Our target is a Pseudomonas protein with a CdiI immunity domain, and its sequence is: MKLPVLSHLLGCYFHQDWPEEYFDSAEALRNMLVDEPREMHVAGVREIDEVLGFNFSEKALEHLLVQEIGCFFAPDSEGLDYAGWLRKIREVLADGLPQC

Our starting binder is a nanobody, numbered sequentially along its chain: QVQLVESGGGLVQAGGSLRLSCAASGSIFDDDVAGWYRQAPGKQRDFLAVIFSDDLIDYADSVKGRFTISRDNAKNTAYLQMNSLKVEDTAVYYCAALGMGYTFPMYWGQGTQVTVSS

Here is the predicted structure of the unmutated complex.
Amino acid sequence: MKLPVLSHLLGCYFHQDWPEEYFDSAEALRNMLVDEPREMHVAGVREIDEVLGFNFSEKALEHLLVQEIGCFFAPDSEGLDYAGWLRKIREVLADGLPQC
Amino acid sequence: QVQLVESGGGLVQAGGSLRLSCAASGSIFDDDVAGWYRQAPGKQRDFLAVIFSDDLIDYADSVKGRFTISRDNAKNTAYLQMNSLKVEDTAVYYCAALGMGYTFPMYWGQGTQVTVSS
Repeated sequence: MKLPVLSHLLGCYFHQDWPEEYFDSAEALRNMLVDEPREMHVAGVREIDEVLGFNFSEKALEHLLVQEIGCFFAPDSEGLDYAGWLRKIREVLADGLPQC
Repeated sequence: QVQLVESGGGLVQAGGSLRLSCAASGSIFDDDVAGWYRQAPGKQRDFLAVIFSDDLIDYADSVKGRFTISRDNAKNTAYLQMNSLKVEDTAVYYCAALGMGYTFPMYWGQGTQVTVSS
């Protein structure tokens, strides 16, 4: 059984072949924001808050995201652990992409 | 609606053992993630152990080798066997289940007090 909104957002935009579709994670996130309706953004934030509220170990969080959800992004490629990356995704869904 | 009820807490001397049980209403543990957490006064709730739907198990480093998580799906119950208890293990212990449906967010039990005396 899987988190339905996170499975859609992370499984679809960061599927196993995602680097063939997007230049980098920022492009994947921009497409997620544009293509998904506002209610999916809000529900995604809620599911992320639920997951973060469990305070999973990094090993357990990796298992949840990779095996249960099907997210193939490797957060250490950006200097993040899985919890940090989820917080980044939460901010993107809540506030949009950060402006430089 | 899912309810989680912890039992088995109490007072124990350091070096002793306790077994915590978490009974769920309904068949939640067949398809859901079950976890054990604890919270000492003035601290955040700490992760202890998790057992996934595919039976993968992970432990926090502070309890690895001393604590064992398990479940009995026929009884819809998760367990935490705690051995070699230390004074710093004193806390309220919580069972948790991650609801995997859109309408079932995380579920927490009421907590059971474990006190380890020296």

The site spans the target's N-terminal stretch, K2 to S7, and the region from E47 to I69. There, a loop carrying F54, N55, F56 and S57 links two helical segments, one with E47, E50 and V51, the other with A60, H63, L64 and E68.

Every structure and outcome here comes from computation, and nothing has been measured. We compare each trial with the incumbent, the best design so far.

Trial 1 makes two substitutions in the binder's CDR3, M100Y and Y102G. The starting design has no reliable pose, so we cannot say what the old residues touch. Predicted affinity is essentially unchanged. The variant has no reliable pose either, and we keep the starting design.

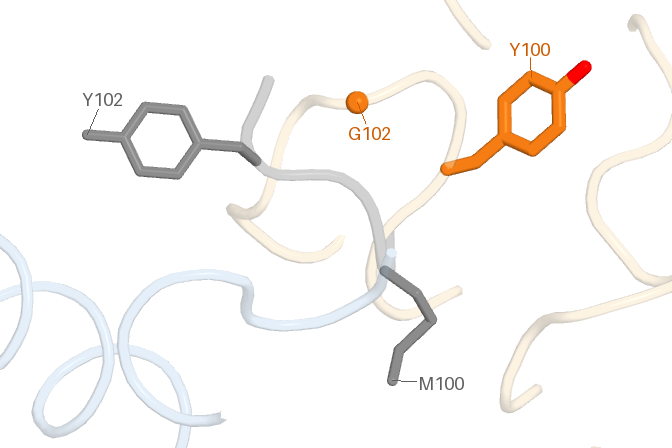
Y102G and M100Y, with the old binder overlaid on the new pose and no target residue near enough to draw; in close-ups, old side chains are gray, new ones orange and target residues blue. These views use one predicted model apiece and draw its polar contacts as dashes; some don't hold up in repeat predictions, and the text doesn't count them.

Trial 2 pairs M100Y with L56Y in CDR2, again with no known contacts for the old residues. When these are modeled, the complex is stabilized. A pose now emerges, with the binder's Y56 against the target's H63 and its Y100 against the target's K2. Tyrosine offers a broad face to a histidine ring or a lysine's carbon chain, which may help seat the binder. Neither substitution is tested alone, and both go into the new incumbent.

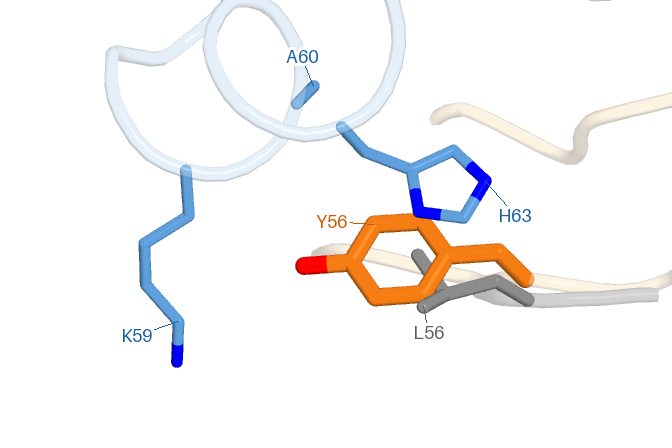
L56Y beside target residues K59, A60 and H63.

Trial 3 tries G99D and Y100W in CDR3, where G99 grazes the target's K2 and Y100 rests on it. In this variant, the binder's predicted hold is about the same. W100 reaches the target's K2, L3 and L64, but D99 finds no lasting partner and the binder's Y102 leaves the target's V5. The gains may offset the losses, and the incumbent stays.

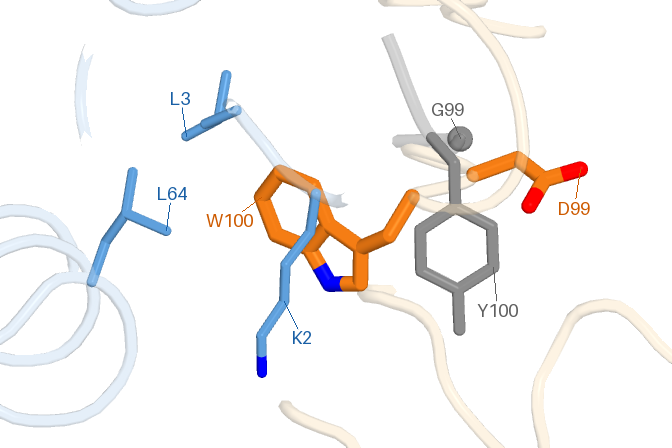
Y100W and G99D near target K2, L3 and L64, with the old binder overlaid on the new pose.

Trial 4 combines G35A in CDR1 with M106L in CDR3. G35 brushes the target's F54, while M106 lies across its E50, G53 and F54. The binder is expected to hold on about as tightly as the incumbent does. L106 keeps only F54, and A35 has no stable contact. The binder's F104 settles against the target's L3 and E50, while its V33 and F47 lose their grip on the target's loop. Contact seems merely redistributed, and we keep neither substitution.

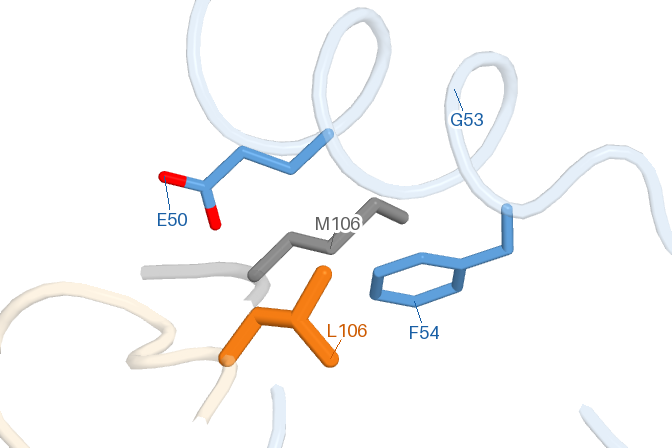
M106L beside target E50, G53 and F54.

Trial 5 introduces Y100E and Y102I, replacing the CDR3 tyrosines that lie on the target's K2 and V5, respectively. Computed against the incumbent, the outcome is flat for binding. E100 still lies along K2, I102 skims the target's R46 and E47, and the binder's P105 meets the target's E50. Neither ring appears essential in this pose, and the incumbent stands.

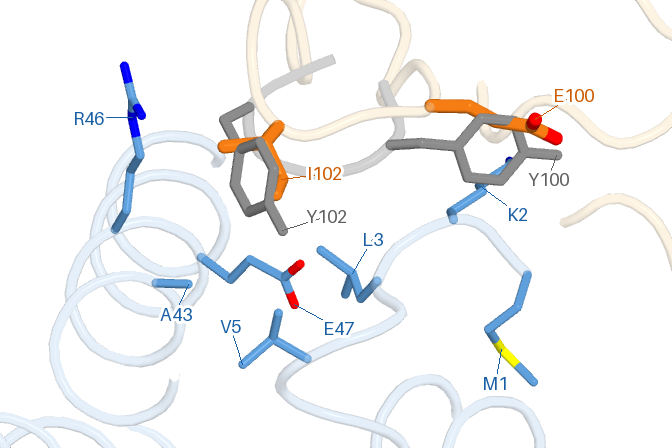
Y102I and Y100E, with target residues including K2, V5, R46 and E47.

Trial 6 brings D54L in CDR2 and L98N in CDR3. The binder's D54 hydrogen-bonds to the target's H63, though it sits near the like-charged E68, and L98 presses on the target's E50 and F54. Our model suggests that the pair hinders recognition. No dependable pose remains, and we drop both. Leucine cannot make the hydrogen bond, and asparagine puts a polar group beside a hydrophobic ring, so either could be responsible.

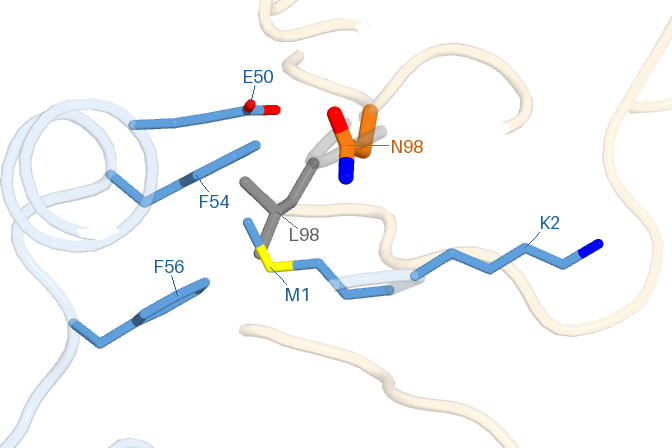
L98N, with target residues including E50, F54 and F56.

Trial 7 tests F52V and Y102K. The binder's F52, in CDR2, nestles among the target's F56, A60, H63 and L64, while Y102 touches the target's V5. Predicted affinity is sharply reduced. The pose becomes uncertain, and the incumbent stays. Valine probably cannot fill the space that the ring occupies, though the lysine may contribute too.

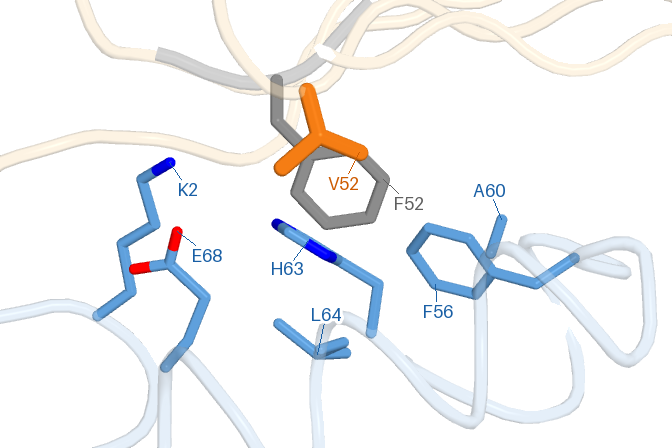
F52V, with target residues including F56, A60, H63 and L64.

Trial 8 revisits those positions, with the same starting contacts, using F52Y and Y102N. When these are modeled, the complex is strongly destabilized. Again there is no trustworthy pose, and nothing is carried forward. Tyrosine preserves the ring, so if position 52 is the cause, this largely nonpolar patch may have no room or partner for a hydroxyl.

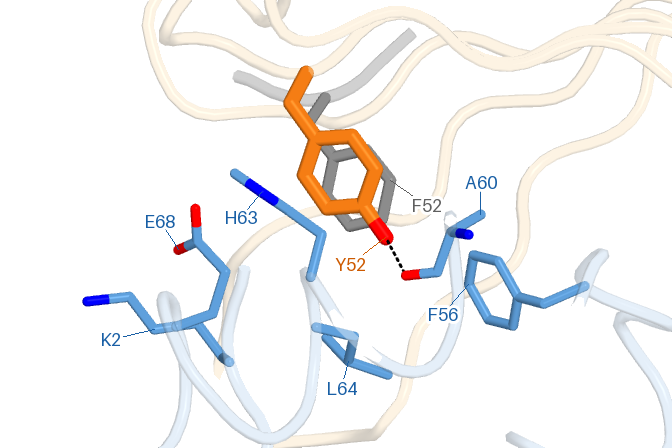
F52Y, with target residues including F56, A60, H63 and L64.

Trial 9 makes Y102G and F104L in CDR3. Y102 leans on the target's V5, and F104 only just reaches its E50. The variant's predicted hold is little changed. G102 makes no persistent contact, while L104 sits more fully against E50. We keep the incumbent, but losing the whole side chain at 102 is tolerated here, which points toward position 52 in the previous two trials.

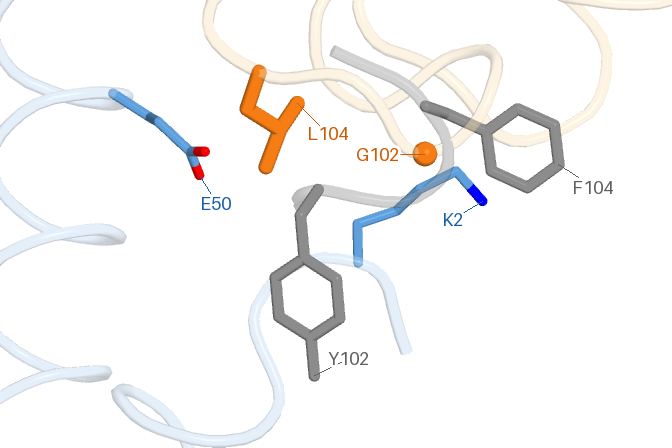
Y102G and F104L near target K2 and E50, with the old binder overlaid on the new pose.

Trial 10 combines G101A with M106L, both in CDR3. G101 lightly touches the target's L3, E47 and E50, and M106 covers its E50, G53 and F54. The modeled binder holds on roughly as tightly as the incumbent. L106 retains E50 and F54, and A101 has no regular partner. The binder's P105 gains the target's E50 as its Y102 loses the target's V5. Leucine seems a fair stand-in for methionine, but we adopt neither substitution.

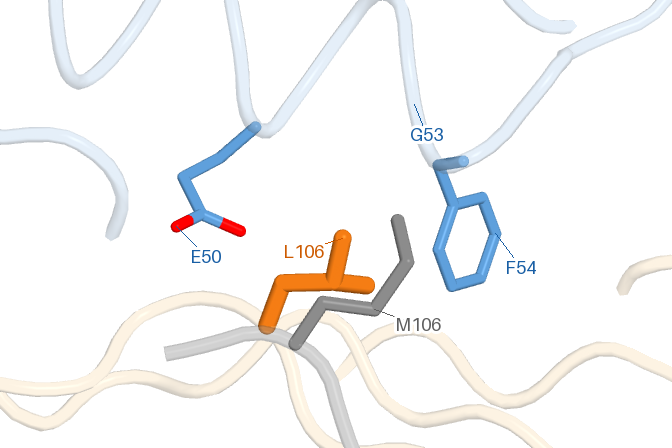
M106L against target E50, G53 and F54.

Trial 11 tries G35K in CDR1 and G101L in CDR3. The first glycine brushes the target's F54, and the second its L3, E47 and E50. The computed outcome is negative for binding. The model cannot place this variant reliably, so the incumbent remains. Alanine is tolerated at each position in earlier pairs, which suggests that one or both of these larger side chains crowd the interface.

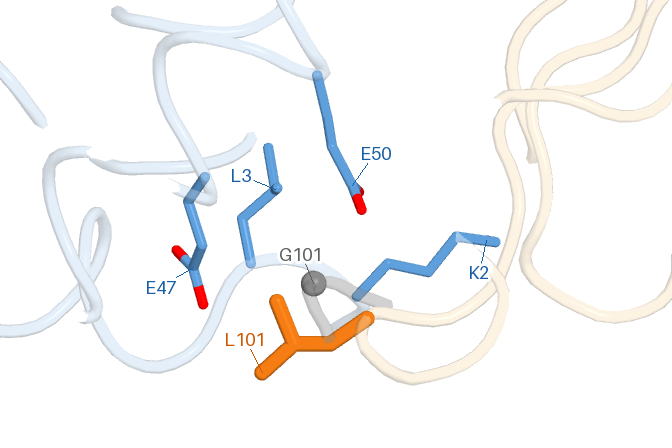
G101L near target K2, L3, E47 and E50.

Trial 12 introduces F52S and Y102R, replacing the ring that sits among the target's F56, A60, H63 and L64 and the tyrosine on its V5. Our model suggests that this severely hinders recognition. The pose is unresolved, and we discard the pair. Serine is both small and polar, and the simplest reading of all three replacements is that this patch needs phenylalanine's size and nonpolar character. Each comes with a polar substitution at 102, however, so the cause is not isolated.

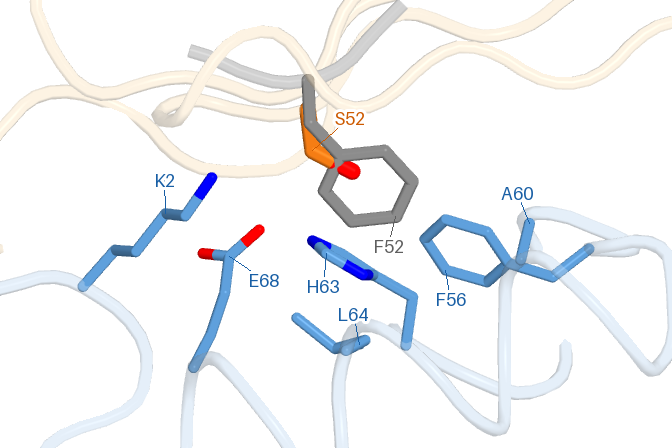
F52S, with target residues including F56, A60, H63 and L64.

Trial 13 pairs A34Y in CDR1 with M106D in CDR3. A34 is at the edge of the target's F54, and M106 spans its E50, G53 and F54. Predicted affinity is improved. Yet Y34 still only grazes F54, and D106 makes no lasting contact. The binder's F104 comes to rest on the target's E50, while its Y102 leaves the target's V5. These contacts do not explain the gain. Both substitutions enter the new incumbent.

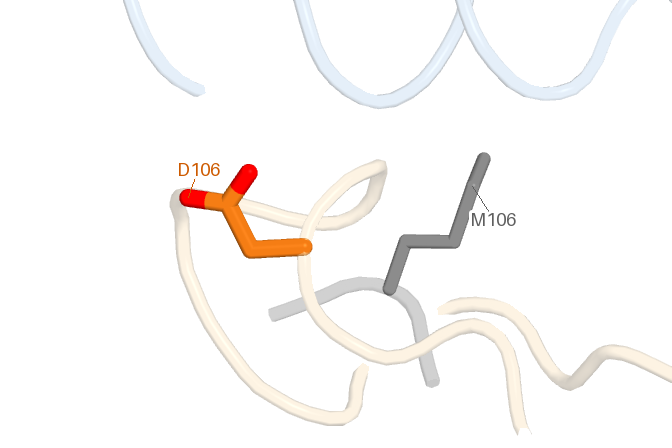
M106D, with the old binder overlaid on the new pose and no target residue near enough to draw.

Trial 14 makes Y56R in CDR2 and G99S in CDR3. The binder's Y56 lies against the target's H63, and in this incumbent the backbone of G99 hydrogen-bonds to the target's E50. When the pair is modeled, the complex is greatly destabilized. No clear pose survives, and the incumbent stays. Arginine gives up the ring and brings positive charge near the target's K59, which may be costly. Serine could also disturb the backbone, although aspartate at 99 is tolerated in an earlier pair.

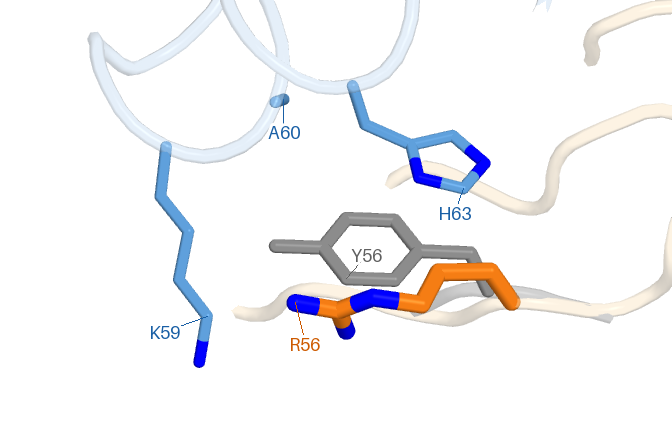
Y56R beside target K59, A60 and H63.

Trial 15 tests P105R and D106L, neighbors in CDR3 where neither current residue has a stable target contact. In this variant, the binder's predicted hold is much stronger. The pose shifts, and L106 lies across the target's E50, G53 and F54, with a backbone hydrogen bond to E50. R105 merely brushes E50. The binder's V50 gains the target's F54 and its Y100 gains L64, while its F104 leaves the target's E50 and its D31 approaches the like-charged E68.

Leucine should suit F54 better than aspartate does, and it removes a negative charge near E50. But leucine at 106 brings no predicted gain in two earlier pairs, so it may need the company of Y34, or of an arginine that frees the backbone from proline's constraint. We carry both substitutions forward.

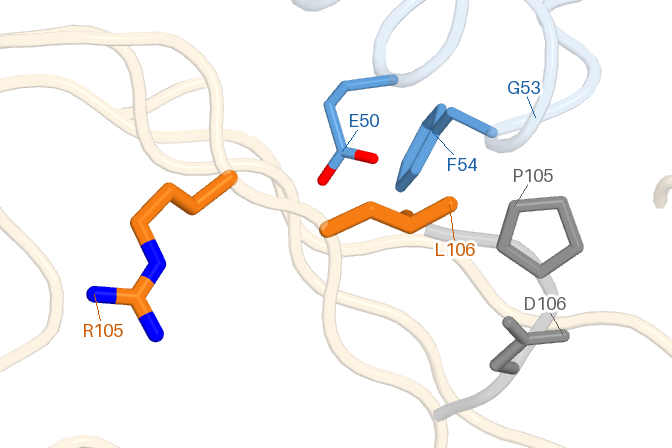
D106L and P105R near target E50, G53 and F54, with the old binder overlaid on the new pose.

Trial 16 tries Y102W and L106Y in CDR3. Y102 now rests on the target's K2, and L106 covers its E50, G53 and F54, with the backbone bond to E50. The binder is predicted to hold on far more loosely than the incumbent does. Y106 keeps all of leucine's contacts and R105 moves onto E50, but W102 finds no steady partner. The binder's V50 loses the target's F54, its L98 loses E50, and its D31 moves away from E68. The bulkier rings may unsettle the surrounding fit, though we cannot tell which matters. We keep neither.

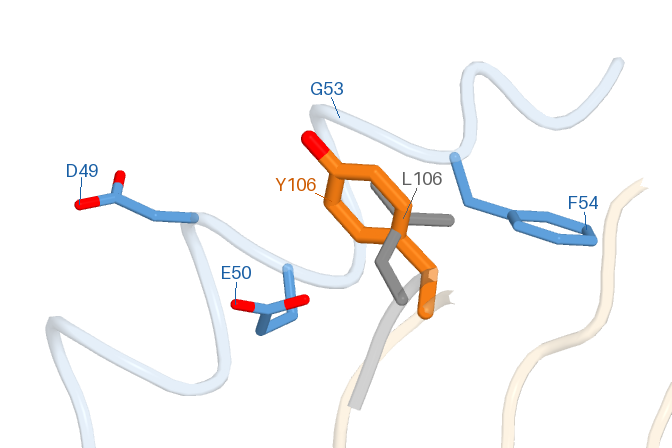
L106Y beside target D49, E50, G53 and F54.

The best design is therefore the one from trial 15, carrying A34Y, L56Y, M100Y, P105R and M106L. It has a confidently modeled interface and is predicted to bind far better than the start. Its sequence is: QVQLVESGGGLVQAGGSLRLSCAASGSIFDDDVYGWYRQAPGKQRDFLAVIFSDDYIDYADSVKGRFTISRDNAKNTAYLQMNSLKVEDTAVYYCAALGYGYTFRLYWGQGTQVTVSS

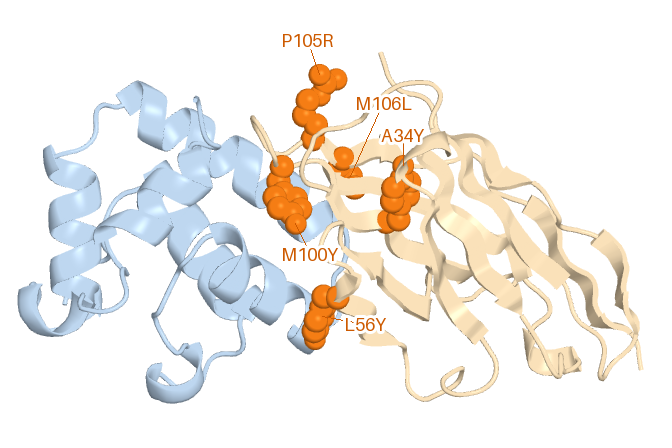
The whole final complex, with the target in pale blue, the binder in pale orange and side chains that differ from the start as orange spheres.

So what does this target want? The predictions favor nonpolar cover for its F54 and F56, supplied by the binder's V33, V50, A96, L98 and L106 around F54, and by V33, F52 and L98 on F56. They favor phenylalanine at binder position 52, which also meets the target's A60, H63 and L64, and tyrosine at 56 against H63. In the final pose, the binder's F104 fills a mostly hydrophobic patch formed by the target's P4, L6, E47, V51, L64 and I69.

Hydrogen bonds surround this core. Reading from binder to target, Y37 bonds to the backbone of F54, D54 to H63, D58 to S57, Y100 to E68, T103 to E47, and the backbone of L106 to E50. The binder's D31 and D54 remain near the target's E68, a possible repulsion.

The warnings all come from paired substitutions, so they are tentative. The predictions argue against replacing the binder's F52, even with tyrosine, and against large side chains at 35 and 101. They also disfavor losing D54 and L98 together, arginine at 56 with serine at 99, and enlarging 102 and 106 together. What they favor is a close nonpolar fit around the target's two phenylalanines, edged with hydrogen bonds.